Client: What chemical problem does this site on bacterial RuvA, the Holliday junction branch migration protein, pose for a 76-residue minibinder?

Target: ANIRSRKVGKFMYEYLKGLVTAVSPYYVVLEVQGVGYQLQVANPYRYTESTTDIVQIYVYQAVRDTDITLFGFYDLDEKQIFQKLISVSGIG

Starting binder: ESYSSEEILFFMYAKALESGQIDGFREDLKEYVEETEEEKGEPVDKEDFAKIARKLGKKYFSPEDYKRLEKMLEQQ

Folding the sequences together gives this model.
């Protein structure tokens, strides 16, 4: 029997680098090595779908019992600002 | 259909960033959390977060964005 009853460790994507394959009002999809990652971003319309333009998006991963949400950031500074807001707010 | 506190905070972050108010927003969030925790003697809970979010939204957001924030909080 598998008795893994321990705290879920944080799986932390630092960033993802790939092709923007979809843009919607609330998120973009970044395809990395054939896997499409749905990323909630501040301004989805700054991104353009492309089959050739490689984009790097910094990621914050929020894990809940019922879902996983990936937030995307234009650069590391913006990600760190959000991480500090999370820390200060008591969320997380 | 429901929004996590992280999703709500991200919405607020995005709007504050868009309007160039992120530094003031961060300082106020920190202050409001510290004041709340000092007054109650306990960490901020979900209901406290919602009150703080409304306070920040009234200060920093347009009426349209505030209306969306309120809907998100009601669905939390």
């Amino acid at each position: 029997a598998n008795i893994r009853s321990r705290k879920v460790g944080k799986f932390m994507y630092e960033y993802l680098k790939g092709l923007v394959t979809a843009v919607s009002p609330y998120y973009v999809v970044l395809e990395v090595q054939g896997v499409g990652y749905q990323l909630q971003v501040a301004n989805p319309y700054r991104y353009t779908e492309s089959t050739t333009d490689i984009v790097q998006i910094y990621v914050y991963q929020a894990v809940r019992d019922t879902d996983i949400t990936l937030f995307g950031f234009y650069d590391l500074d913006e990600k760190q600002i959000f991480q500090k807001l999370i820390s200060v707010s008591g969320i997380g | 259909e429901s929004y996590s506190s992280e999703e709500i905070l991200f919405f607020m972050y995005a709007k504050a960033l868009e309007s160039g108010q992120i530094d003031g927003f961060r300082e106020d969030l920190k202050e409001y959390v510290e004041e709340t925790e000092e007054e109650k003697g306990e960490p901020v809970d979900k209901e406290d977060f919602a009150k703080i979010a409304r306070k920040l939204g009234k200060k920093y957001f347009s009426p349209e964005d505030y209306k969306r924030l309120e809907k998100m909080l009601e669905q939390q």

Consultant: The binder must cover a largely hydrophobic patch while accommodating the polar groups around it. Its first helix lies against target F71, F73, F82 and I86, and its second against target I81, L85 and V88. All structures and binding effects here are computed, not measured in a laboratory.

Client: With the starting binder as the baseline, what does L9Y do?

Consultant: It is predicted to be severely damaging. Binder L9, in the first helix, rests against target F82, L85, I86 and I91. Tyrosine keeps only F82 and L85, and the pose shifts, suggesting that its rigid, polar-tipped ring fits poorly.

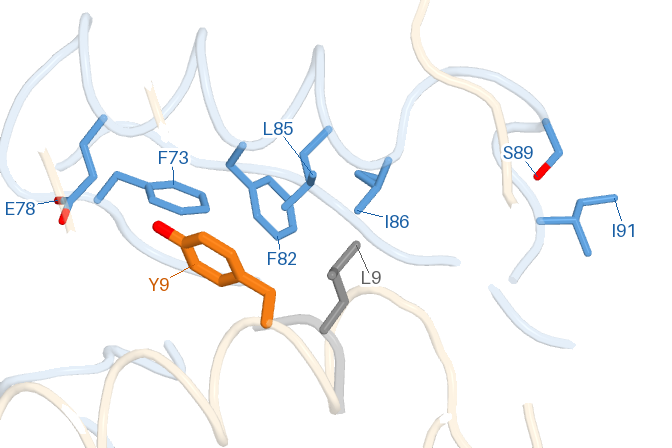
Binder mutation L9Y near target F82, L85, I86 and I91, with the old side chain gray, the new one orange and target residues blue. Dashes in these pictures mark polar contacts in a single prediction; the text follows the consensus of the predictions, so the two can differ.

Client: What about F10L+V44A?

Consultant: This variant is a much poorer predicted binder. Binder F10 nestles among target Q40, V41, A42, F71, F73 and F82, and leucine loses F73. Binder position 44, in a loop, only grazes the target either way. Losing the ring is the likelier cause, though neither mutation is isolated.

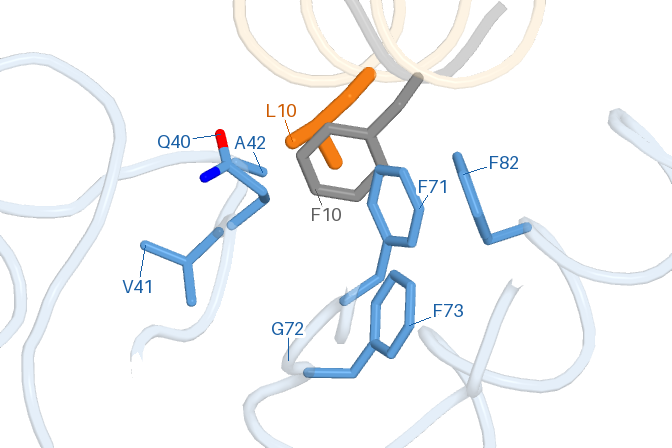
F10L beside target F71, F73 and F82.

Client: And E6L+L29F?

Consultant: The pair is predicted to be advantageous and becomes the baseline. Binder L6 gives up glutamate's salt bridge to target R64, keeps F71, I86 and I91, and adds F82. Leucine plausibly suits these oily neighbors better than a charge does. In the second helix, binder F29 touches target L85 and V88, as leucine did.

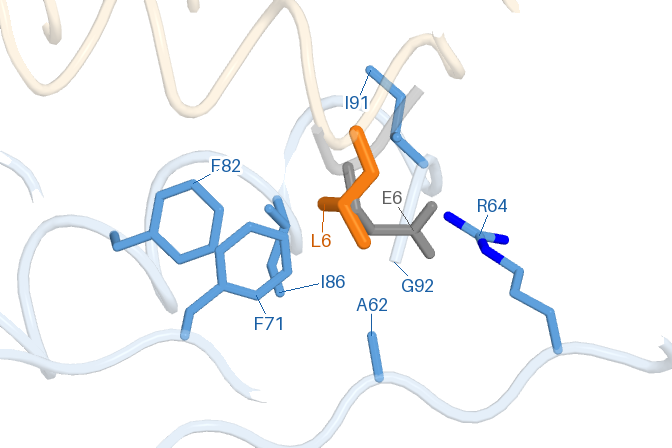
E6L among target R64, F71, F82, I86 and I91.

Client: How does L9Y fare on this baseline?

Consultant: It is far inferior by the score. Binder L9 contacts target L85 and I86 here, whereas the tyrosine variant cannot be placed with confidence. Crowding would explain both tyrosine results, but that is an inference.

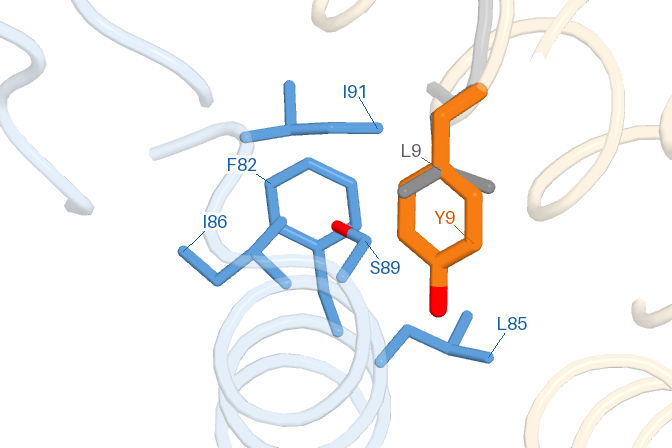
L9Y overlaid on the earlier pose, near target F82, L85 and I86.

Client: What happens with L9F+R68W?

Consultant: The variant is expected to be a much weaker binder. Binder R68, in the fourth helix, only brushes target Y26, and the new complex is too uncertain to interpret. Phenylalanine lacks tyrosine's hydroxyl, so ring bulk at position 9 may be enough to cause trouble, although the tryptophan could contribute.

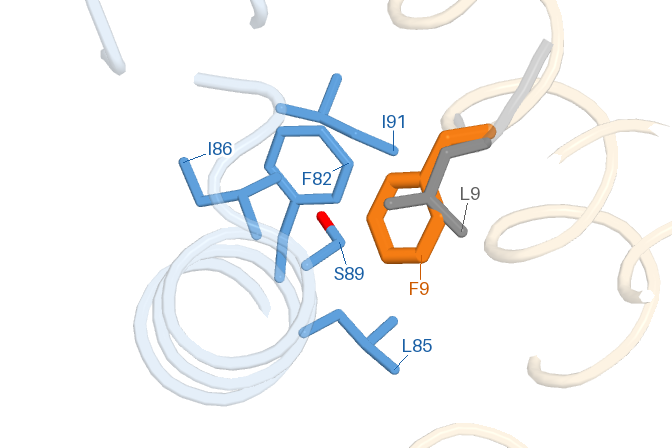
L9F overlaid on the earlier pose, near target F82, L85 and I86.

Client: What does E37R do?

Consultant: It gives a better predicted binder and joins the baseline. Binder E37, in the second helix, has no lasting target contact, while arginine hydrogen-bonds to the backbone of target V88. Carbonyls near a helix end generally favor positive charge over negative, which may explain the gain. Binder V33 also picks up target S89.

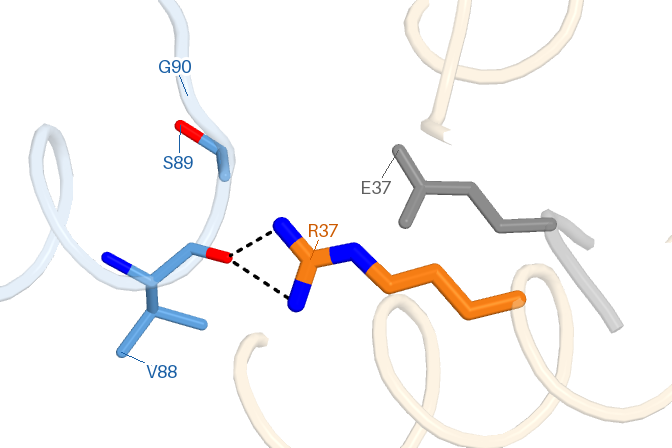
E37R near target V88, S89 and G90.

Client: How about L6W+F10Y?

Consultant: Together they are predicted to be highly damaging. Binder W6 leaves target F82, reaches A62 and G92, and hydrogen-bonds to Y60. Binder Y10 forms hydrogen bonds to the backbone of target Q40, A42 and G72. The added contacts do not explain the loss; strain or the cost of burying polar groups might.

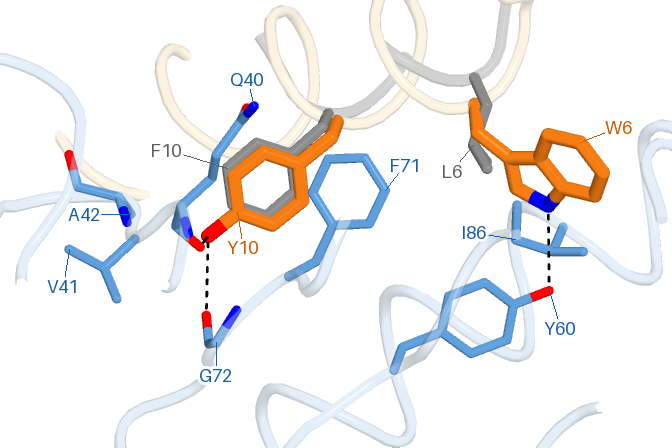
L6W+F10Y among target Q40, A42, Y60, F71 and G72.

Client: And L17H+R26F?

Consultant: That variant is far inferior by the score. In the baseline, binder L17 leans on target E78 and binder R26 on target I81. No reliable arrangement emerges after mutation, so contacts cannot say whether the more polar histidine or the rigid phenylalanine is responsible.

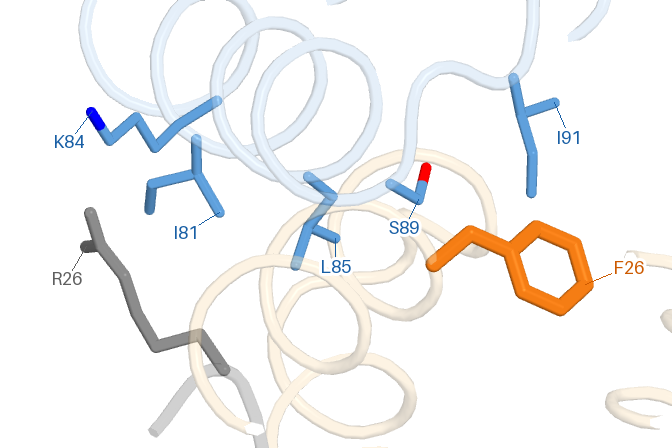
R26F overlaid on the earlier pose, near target I81, K84 and L85.

Client: What is the prediction for F10L+E18W?

Consultant: A much weaker binder is expected. Binder L10 retains all of phenylalanine's partners this time, and W18 reaches target N43 and R46, where glutamate had no regular partner. Meanwhile binder L6 loses target F82, and binder L9 trades I86 for I91. Leucine may touch the same residues without filling the space between them, but tryptophan's share is unknown.

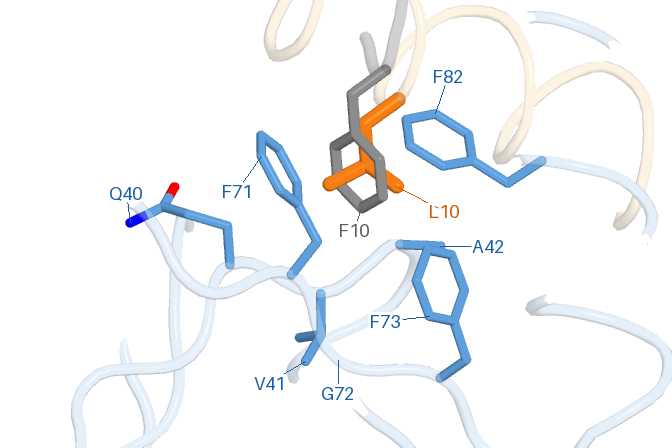
F10L beside target Q40, F71, F73 and F82.

Client: What about Y13F+R37E?

Consultant: It is a poorer predicted binder. Binder F13 preserves tyrosine's packing against target F73, I81, F82 and L85, but has no hydroxyl to bond with the E78 backbone. Binder E37 forfeits the bond to target V88 and restores a negative charge. Either change could account for the decline.

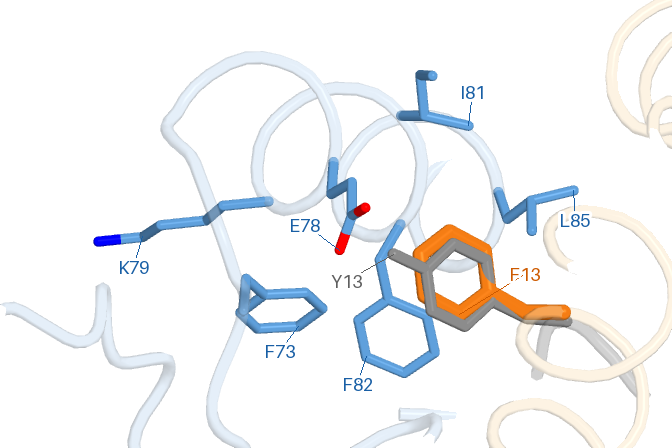
Y13F near target F73, E78, I81, F82 and L85.

Client: How does E7D+E18N fare?

Consultant: It is superior by the score, and both mutations enter the baseline. Binder D7 keeps the salt bridge that E7 makes with target R64, using a shorter, less flexible side chain. Binder N18 adds a hydrogen bond to the backbone of target A42. Short polar groups seem to suit these edges, though the credit cannot be divided.

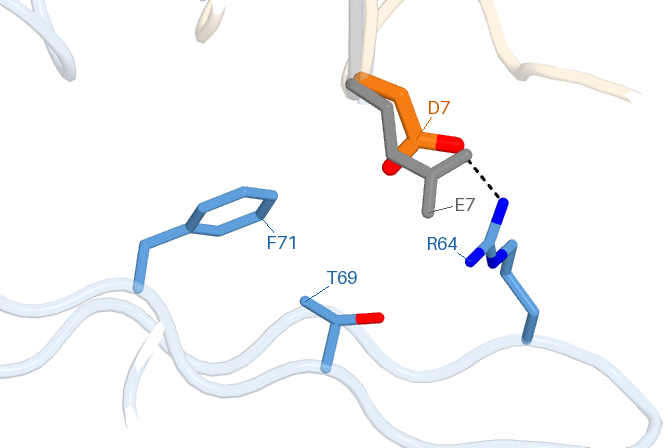
E7D near target R64, T69 and F71.

Client: And F10L+A14G?

Consultant: This is predicted to be severely damaging. The binder adopts a different pose, in which position 10 leaves its aromatic neighbors and position 14 leaves target A42. Glycine removes a packing methyl and tends to destabilize helices. Every F10L variant so far fares badly, implicating the missing ring, though always alongside another mutation.

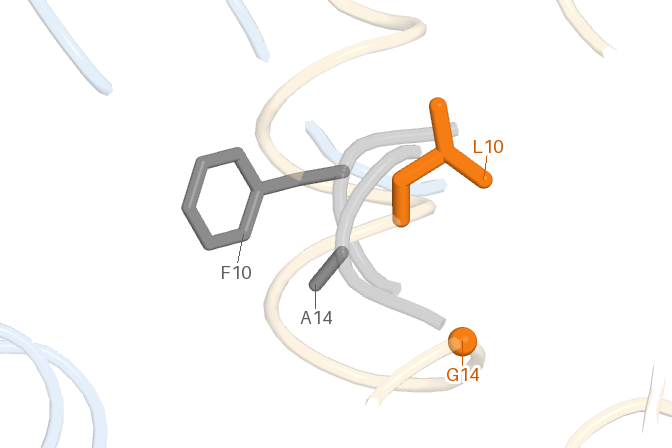
F10L+A14G with the old binder overlaid on the new pose, and no target residue close enough to draw.

Client: What does R26K do?

Consultant: It is predicted to be tolerated, with no real gain, so the baseline stands. Binder R26 lies against target I81, and lysine moves to L85. Both offer a flexible hydrocarbon stem with a positive tip, which may make them interchangeable here.

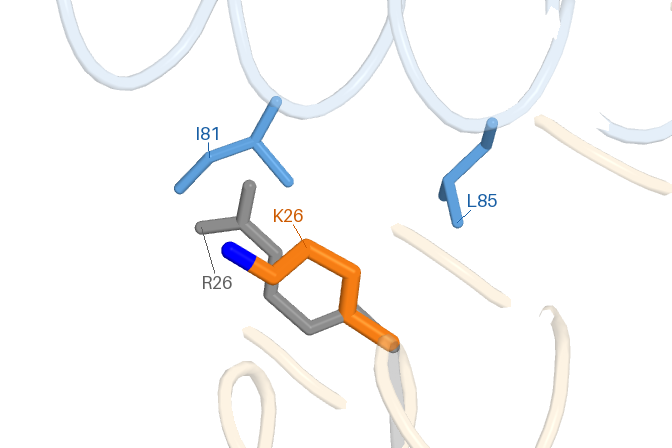
R26K near target I81 and L85.

Client: What about F29L?

Consultant: It is about level by the score, and the baseline keeps F29. Leucine still contacts target L85 and V88 but loses S89, and binder R37 loses its backbone bond. The ring appears dispensable, hinting that E6L drove the earlier paired gain, although the background now differs.

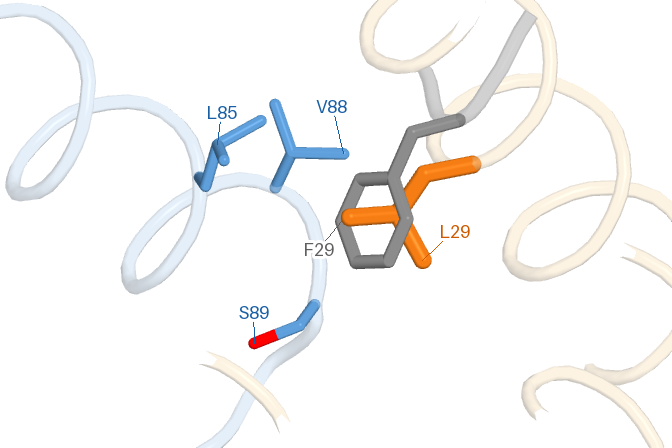
F29L beside target L85, V88 and S89.

Client: And R37H?

Consultant: It is an equally good predicted binder, or nearly so, and R37 stays. Histidine makes no persistent target contact, so the hydrogen bond to target V88 seems optional. The benefit of E37R may therefore come mostly from removing glutamate.

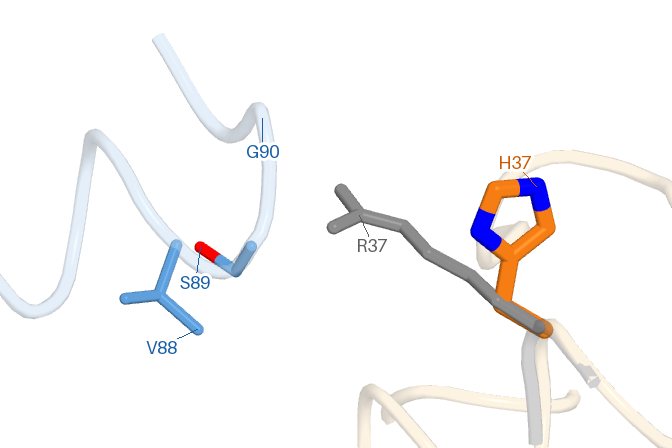
R37H near target V88, S89 and G90.

Client: How about F49M?

Consultant: This is predicted to be tolerated, leaving the baseline unchanged. Binder F49, in the third helix, touches target I91. Methionine touches S89 instead, while binder L9 picks up I91. This edge apparently accepts either hydrophobic shape.

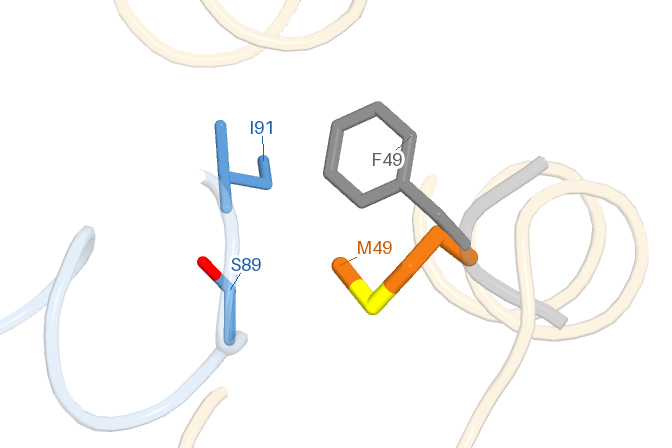
F49M near target S89 and I91.

Client: What happens with L6T+D7I?

Consultant: The variant is expected to be a weaker binder. Binder T6 keeps target F71 but loses F82, I86 and I91. Binder I7 cannot form the salt bridge to target R64 and only skims T69 and F71. Hydrophobic coverage and charge pairing disappear together, so either could matter.

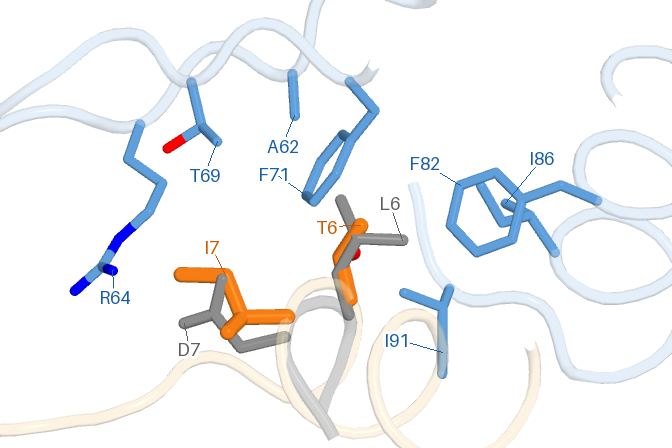
L6T+D7I among target R64, F71, F82, I86 and I91.

Client: Which design is best overall?

Consultant: The baseline carrying E6L+E7D+E18N+L29F+E37R. It is a far better predicted binder than the start, and its interface is modelled with confidence.

Final binder: ESYSSLDILFFMYAKALNSGQIDGFREDFKEYVEETREEKGEPVDKEDFAKIARKLGKKYFSPEDYKRLEKMLEQQ

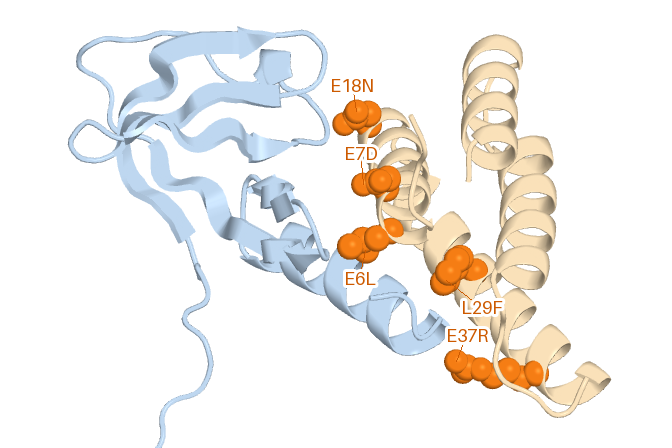
The final complex, with the target pale blue, the binder pale orange and side chains that differ from the start as orange spheres.

Client: So what does this target want from a binder?

Consultant: The predictions favor a closely fitted hydrophobic face on the binder's first helix: leucine at 6 and 9 against target F82 and I86, phenylalanine at 10 beside target F71 and F73, and alanine at 14 against target A42. Binder Y13 combines ring packing with a bond to the target E78 backbone. Around that core, they favor binder D7 opposite target R64 and binder N18 beside the target A42 backbone. Of these positions, only 9 is tested alone.

The second and third helices look more forgiving, accepting arginine or lysine at 26, phenylalanine or leucine at 29, arginine or histidine at 37, and phenylalanine or methionine at 49. The predictions argue against aromatic rings at 9 and glutamate at 37. Less certainly, because the evidence comes from pairs, they disfavor replacing F10, putting tryptophan or threonine at 6, and combining histidine at 17 with phenylalanine at 26. Fit appears to matter more than simply adding contacts.